# Substitutions in a minibinder against flagellin N-methylase

The starting design is a 66-residue minibinder that lays two helices against a mostly helical surface of its target, a flagellin N-methylase from Bacillota.

Target sequence, possibly a single domain of the protein: MDHKYFQHSDLAKVYCEKCNGCGDCCHGMTDTIHLDPWDIYQLSSGLGKSFEELRAAGILALHEEEGMILPHLRMQDGENGACPLLSSDGRCSIHPFRPGLCRLFPLGRDYDADTRTFRYFIVDNGCDMPGKIKVRISKWLGIAELSEYEKYVSEWHYFCKDVKSFLASSDDTAFAQQLNLFILKVFFVTPYVIPEDGSSDFYSLFRMRLTQARTVL

Starting design: QMSLEEQMEKFKEEKERKTKNLKKQIKETKDKITKELLEFALKLLKFFSKRKLRKFEKQIKEEEKQ

The two are predicted to dock like this:
């Protein structure tokens, strides 16, 4: 596949001046808007809700992905079901704390297993709006501390790959169930409590939990 | 090539090392959340280790019958 690849400092032709939040990307997504630990941290902080409260409110649901049980945005039922956080005027009610995939669209990430990093590319048929102009990818994403986020999202990506490989090579259903409960508890259910003195942040707390989780594998 | 017995002994040594390390971290950690997560990790490690050791023992017995 011959994609043009980008780094976050590059310009990409993804911005449409005529697109005033048309909402097409917020419909019909079924279970494909996956939520990672940073996404849950953002949603929890922005909405003042725990993981359990987000699930009870119908904002997220769980799905199985190659043996792992992971959360996704729970789209409303129906052929073109809307995101539960889309306001009545068609705008995203959580714009400042949107999940990473919602910020990334119409970009994708192409991971390199050797370097355990990725490059951006523009997804074919992602957005059909005409008259797109170039924008710096870092500005498009709007993620504070983007370099730390990029390291984080790669670490999570490869942790999930390692867990899926472990589960695929194992026939121990009882352990698989316990491992899934552990991962949900460690990364999603247990809140990330950021000290007020600035001695830690989400990324350092996540990385500590990641190290603990890898000890069990 | 390591025998099944040698593989099992290597696994026991690694499990013991991981267990000792987790127990040390639990003792030294002041943060309640971190301590609870470490205790969960230790429980899971013990659960996995017990089940894997039973698999080794069954495999060794199967080799002895052949």
């Amino acid at each position: 596949m011959d994609h043009k690849y980008f780094q976050h400092s590059d310009l990409a032709k993804v911005y449409c001046e005529k697109c005033n939040g048309c909402g097409d990307c917020c419909h019909g997504m079924t279970d494909t808007i996956h939520l990672d630990p940073w996404d849950i941290y953002q949603l929890s902080s922005g909405l003042g809700k725990s993981f359990e409260e987000l699930r009870a409110a119908g904002i997220l649901a769980l799905h199985e992905e190659e043996g792992m049980i992971l959360p996704h945005l729970r789209m409303q039922d129906g052929e073109n079901g809307a995101c539960p956080l889309l306001s009545s005027d068609g705008r995203c009610s959580i714009h400042p704390f949107r999940p990473g995939l919602c910020r990334l669209f119409p970009l994708g990430r192409d991971y390199d297993a050797d370097t355990r990093t990725f490059r951006y590319f523009i997804v074919d048929n992602g957005c059909d709006m005409p008259g797109k102009i170039k924008v710096r990818i870092s500005k498009w994403l709007g993620i504070a501390e983007l370099s730390e986020y990029e390291k984080y999202v790669s670490e999570w990506h490869y942790f999930c790959k390692d867990v899926k490989s472990f589960l695929a090579s194992s026939d121990d259903t009882a352990f698989a169930q316990q491992l899934n409960l552990f991962i949900l508890k460690v990364f999603f259910v247990t809140p990330y409590v950021i000290p007020e003195d600035g001695s830690s942040d989400f990324y350092s707390l996540f990385r500590m939990r990641l190290t603990q989780a890898r000890t069990v594998l | 090539q390591m025998s099944l017995e040698e593989q099992m002994e290597k696994f026991k040594e690694e499990k013991e090392r991981k267990t000792k390390n987790l127990k040390k971290q639990i003792k030294e950690t002041k943060d309640k959340i971190t301590k609870e997560l470490l205790e969960f990790a230790l429980k899971l490690l013990k659960f996995f280790s017990k089940r894997k050791l039973r698999k080794f023992e069954k495999q060794i017995k199967e080799e002895e019958k052949q």

Binder helix 2 supplies most of the interface. Its L37, F40, A41, L44, F47 and F48 cover a largely hydrophobic strip that includes target F166, F175, F182 and V186, while its R51 and K55 form salt bridges with target D172 and D171. From helix 1, binder K18 and L22 reach target T215.

All structures and binding outcomes here are computed, and none has been checked by experiment. Each variant is made from and compared with the baseline, the best design up to that point. Substitutions always refer to the binder.

## I33Q

Binder I33, in helix 2, only grazes target T190, V193 and R209. Set against the baseline, the I33Q variant is predicted to be far inferior in binding. It has no reliable bound structure, and the faint original contacts do not explain so large a drop. I33 stays.

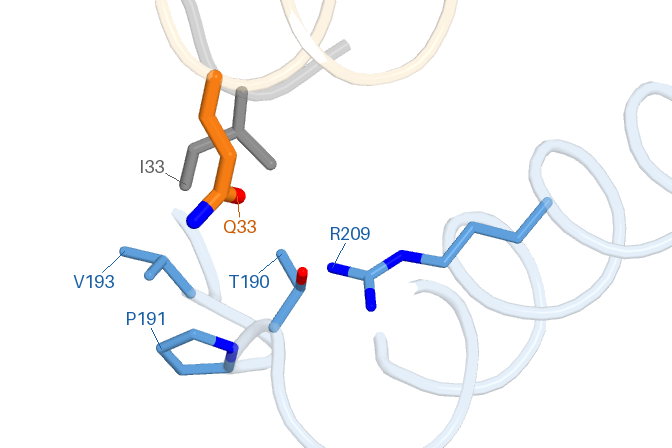
I33Q near target T190, P191, V193 and R209, with the old side chain in gray, the new one in orange and target residues in blue. Dashes in these pictures mark polar contacts in a single prediction; the description keeps to bonds found in a majority of the models.

## K18Q

In helix 1, binder K18 rests on target T215 and hydrogen bonds to its backbone. The modelled interface with K18Q is likely far worse than the baseline's. The variant cannot be placed on the target with confidence. Glutamine is shorter and uncharged, so it may fail to replace lysine's backbone bond. K18 is retained.

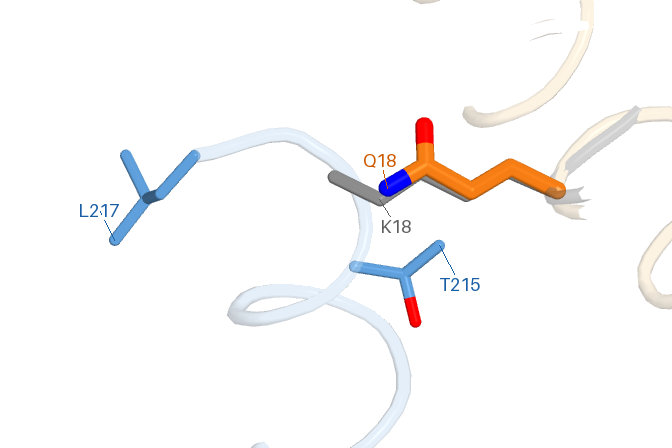
K18Q, laid onto the earlier design's pose, beside target T215 and L217.

## L37E and R51N

In helix 2, binder L37 lies against target V186, T190 and R209, and binder R51 pairs with target D172. Introduce L37E and R51N, and the prediction is a steep decline in binding. No dependable pose emerges. Burying a carboxylate and giving up a salt bridge could both be costly, but their effects cannot be separated. Neither substitution is kept.

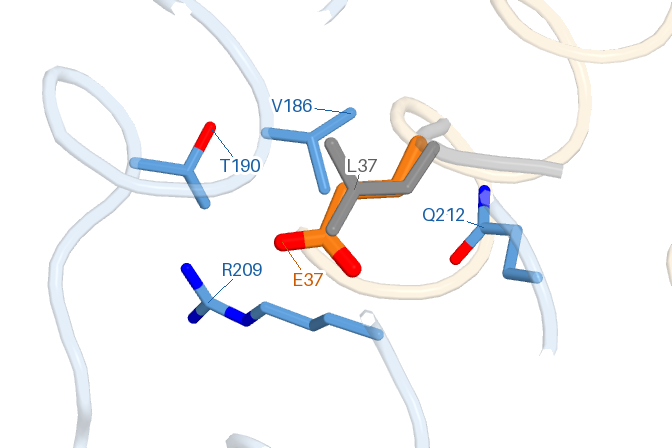
L37E among target V186, T190, R209 and Q212.

## L37Y and F40L

This variant changes binder L37, next to target V186, T190 and R209, and binder F40, one turn along, which touches target F182 and K185. Predicted binding moves downward, and the baseline stands.

Y37 keeps target V186 and R209 but trades T190 for M208, while L40 has the same partners as before. Elsewhere, binder Q25 gains a hydrogen bond to target Q212, binder I33 meets target V193, and binder L22 leaves target T215. These scattered changes suggest that the binder sits a little differently, perhaps to accommodate the tyrosine.

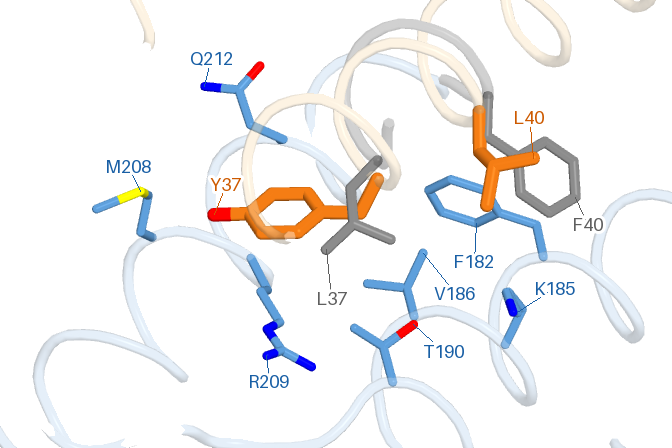
L37Y and F40L with target F182, K185, V186, T190, M208, R209 and Q212.

## K18M and F40M

Methionine replaces both binder K18, which bonds to the backbone of target T215, and binder F40, which leans on target F182 and K185. The expected effect is weaker binding, so both are set aside. The methionines touch the same residues, but M18 cannot donate the hydrogen bond. That loss is a plausible cause and agrees with K18Q, although F40M may contribute.

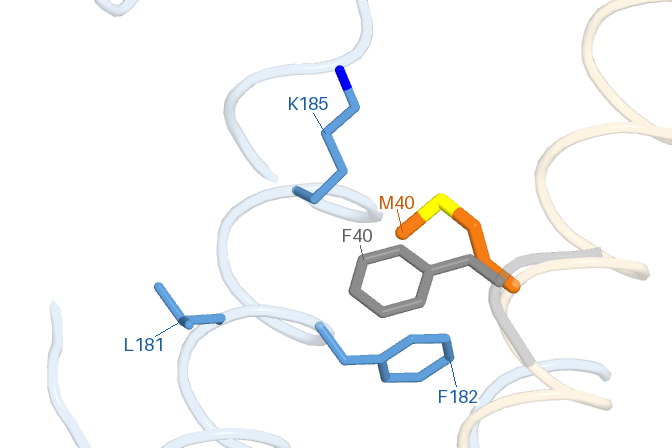
F40M beside target L181, F182 and K185.

## L37I and A41Y

Binder L37 contacts target V186, T190 and R209, and binder A41, on the same face of helix 2, sits against target F182. As a result of L37I and A41Y, predicted affinity decreases sharply, and the pair is dropped. The bound arrangement is uncertain. Tyrosine may be too large for alanine's space, and beta-branched isoleucine may suit the helix less well than leucine.

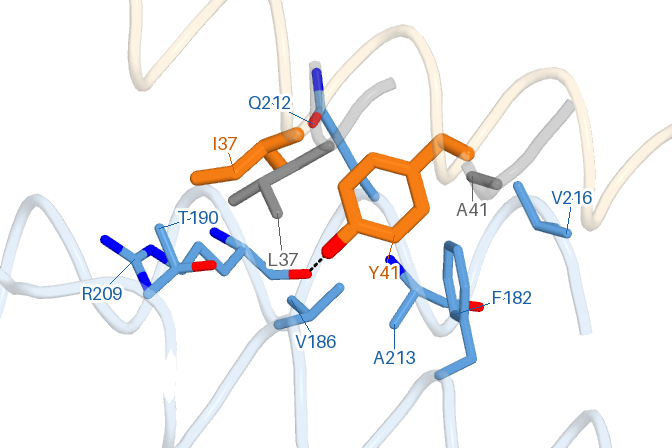
A41Y and L37I amid target F182, V186, T190, R209, Q212 and V216.

## T34H and R51N

Binder T34, early in helix 2, touches target M208, while binder R51 forms its salt bridge with target D172. Compared with the baseline, the double variant has far inferior computed binding and is discarded. It yields no trustworthy pose. Both variants containing R51N fare badly, which hints that the charge pair matters, but neither isolates it.

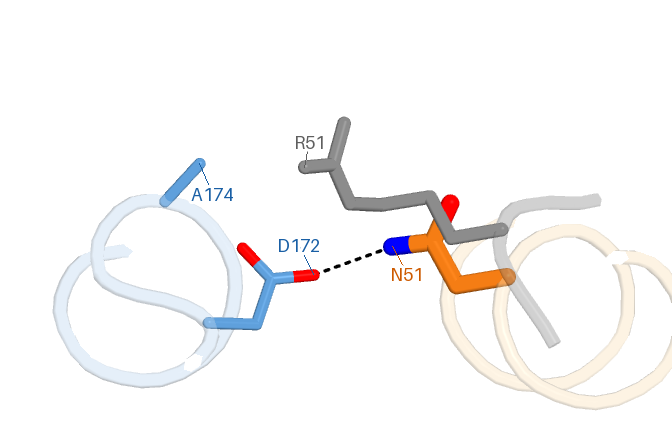
R51N near target D172 and A174.

## I33M

Methionine takes the place of binder I33, at the fringe of target T190, V193 and R209. The predicted interface is likely worse than that of the baseline, which keeps I33. M33 does settle against target T190 and P191, so closer contact alone is not enough. Together with I33Q, this suggests a preference for a compact, branched hydrophobe over a longer, flexible side chain.

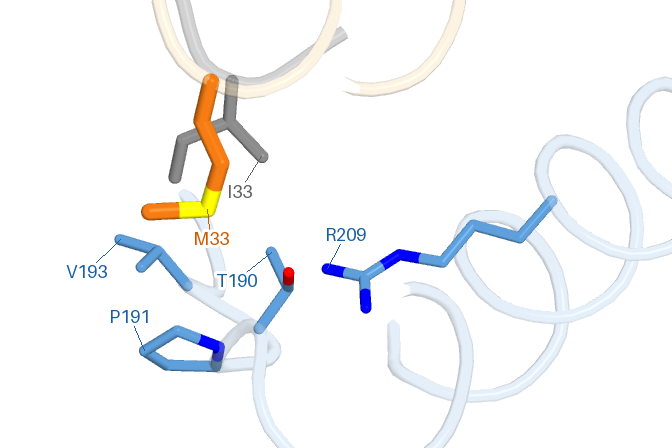
I33M alongside target T190, P191, V193 and R209.

## F48Y

Binder F48, in helix 2, nestles against the rings of target F166 and F175. Add a hydroxyl with F48Y, and the result is a predicted improvement in binding. Y48 keeps both aromatic partners and shows no new hydrogen bond to the target, so the contacts leave the gain unexplained. F48Y joins the baseline.

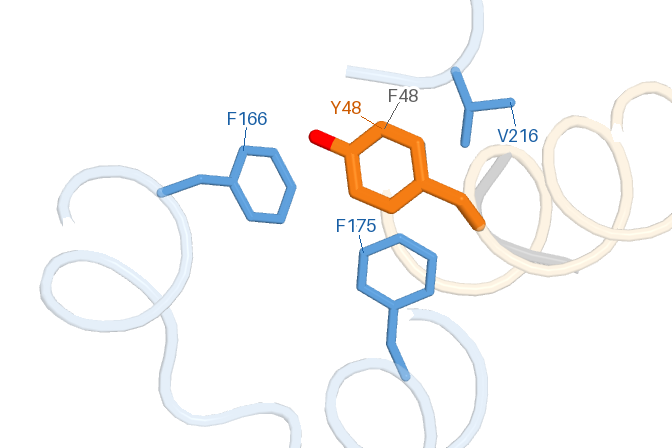
F48Y with target F166, F175 and V216.

## A41M

Binder A41 presents only a methyl group to target F182. With A41M, the direction of modelled binding is downward. M41 reaches target V186, Q212 and V216 as well as F182, and binder I33 gains target V193. The extra contacts may reflect crowding where the helix lies close to the target, which would also fit the variant containing A41Y. Alanine remains.

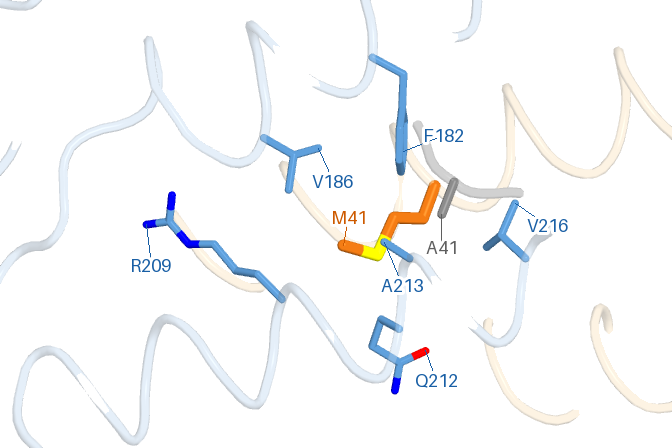
A41M among target F182, V186, R209, Q212, A213 and V216.

## K50R and K65A

Binder K50 and K65 both belong to helix 2, and neither has a lasting contact with the target. With K50R and K65A, binding is expected to be neither appreciably stronger nor weaker. R50 and A65 also stay out of the interface, which probably explains the indifference. The baseline keeps both lysines.

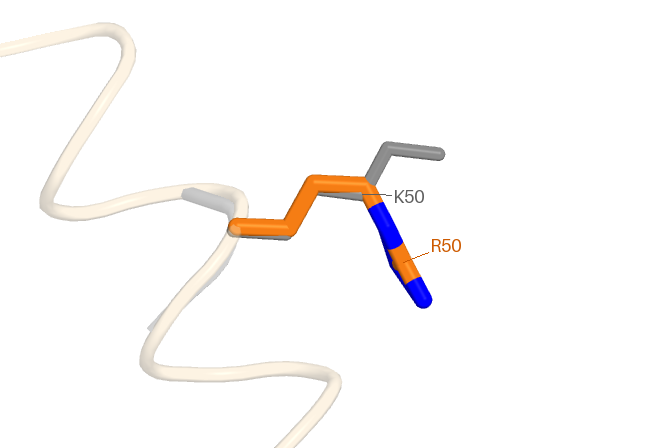
K50R, with no target residue close enough to be drawn.

## F47W

Binder F47, in helix 2, covers target A174, F175 and Q178. As a result of F47W, computed affinity decreases. W47 touches the same residues, so the contacts offer no clear cause; the larger indole may simply fit this spot less neatly. F47 is kept.

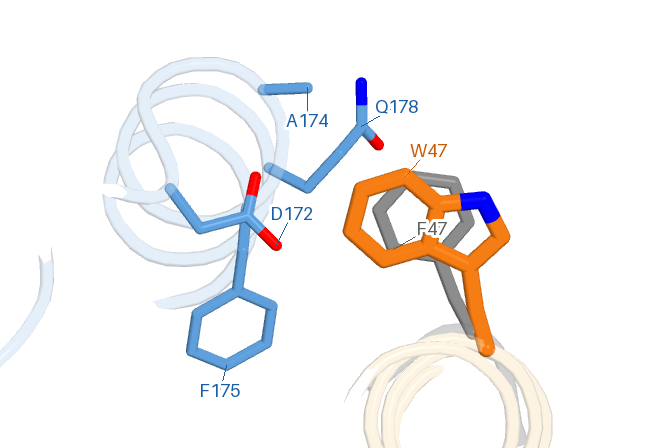
F47W beside target D172, A174, F175 and Q178.

## L22F

Binder L22 extends from helix 1 to target T215. Set against the baseline, the L22F variant shows superior predicted binding. F22 spans target Q212, T215 and V216, while binder I33 picks up target V193 and binder L45 picks up target V216. The broad ring probably fills space that leucine leaves open and helps both helices seat. L22F is carried forward with F48Y.

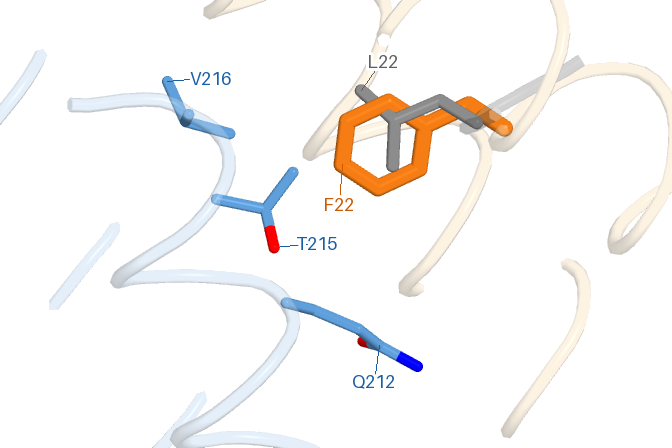
L22F next to target Q212, T215 and V216.

## L44Y

Binder L44 sits at the centre of the helix 2 interface, surrounded by target F175, Q178, L179, F182 and V216. The computed interface with L44Y is likely far worse than the baseline's, so leucine stays.

Y44 loses target F175 and reaches target L217. Binder A41 also parts from target F182, binder R51 no longer rests against target D172, and the salt bridge from binder K55 to target D171 disappears. The longer, polar-tipped ring seems to overfill the pocket and shift the helix.

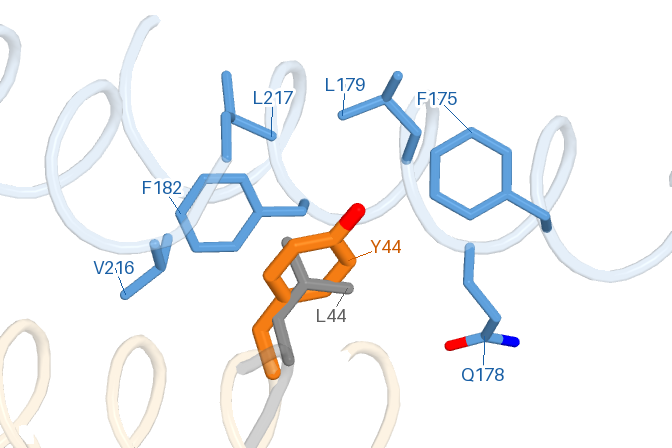
L44Y surrounded by target F175, Q178, L179, F182, V216 and L217.

## T34N and F40S

In helix 2, binder T34 contacts target M208, and binder F40 lies over target F182 and K185. Introduce T34N and F40S, and predicted binding improves. Both enter the baseline.

N34 keeps target M208 and adds a hydrogen bond to target Q212. S40 still touches target F182 and now hydrogen bonds to target K185, which binder E36 also reaches. Polar partners may suit this lysine better than a phenyl ring does, but either substitution, or both, could account for the gain.

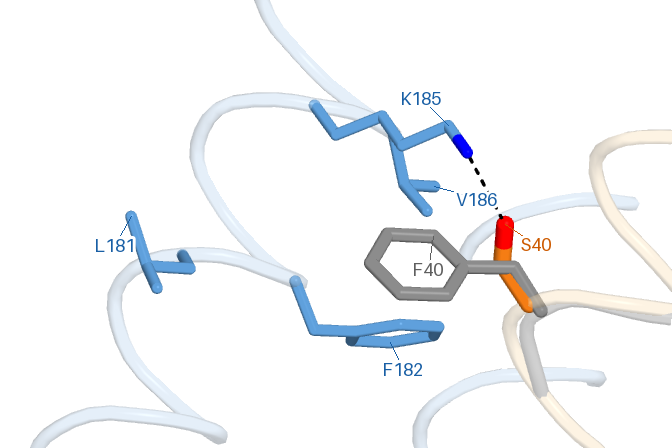
F40S with target L181, F182, K185 and V186.

## The design with L22F, T34N, F40S and F48Y

The best design overall carries these four substitutions and is predicted to bind far better than the start.

Final sequence: QMSLEEQMEKFKEEKERKTKNFKKQIKETKDKINKELLESALKLLKFYSKRKLRKFEKQIKEEEKQ

Its interface is modelled with confidence. In this structure, binder E36 forms a salt bridge with target K185 and binder F22 rests on target T215 and V216, while the starting pair between binder K55 and target D171 is absent.

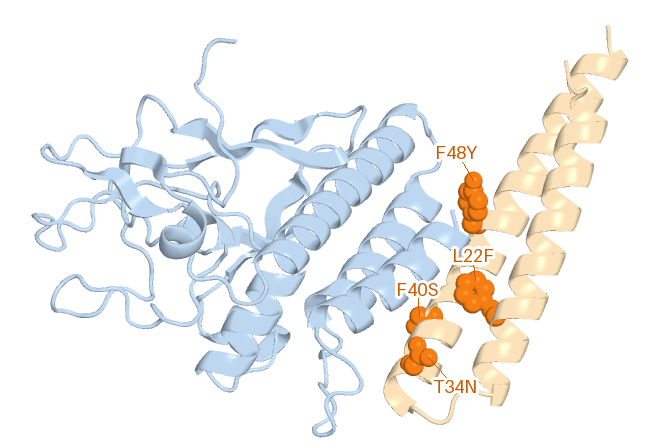
The whole final complex, with the target in pale blue, the binder in pale orange and the side chains that differ from the start as orange spheres.

## What this target wants from a binder

The predictions favor a helix with a closely sized hydrophobic face: isoleucine at binder position 33, leucine at 44, alanine at 41, phenylalanine at 47 and tyrosine at 48. Leucine at 37 also appears preferred, although it is only ever changed alongside another residue. On helix 1, they favor phenylalanine at 22, over target T215 and V216, and lysine at 18 to bond to the backbone of target T215.

Around this core, the favored design matches polar groups, with binder N34 facing target Q212, binder S40 and E36 facing target K185, and binder R51 facing target D172. Support for these comes from paired substitutions, so their individual worth is uncertain.

The predictions argue against extra bulk at binder positions 41, 44 and 47, against glutamine or methionine at 18 and 33, and more tentatively against a charge at 37 or the loss of one at 51. Touching more of the target is no guarantee of stronger predicted binding: a larger side chain appears to help only where there is room for it.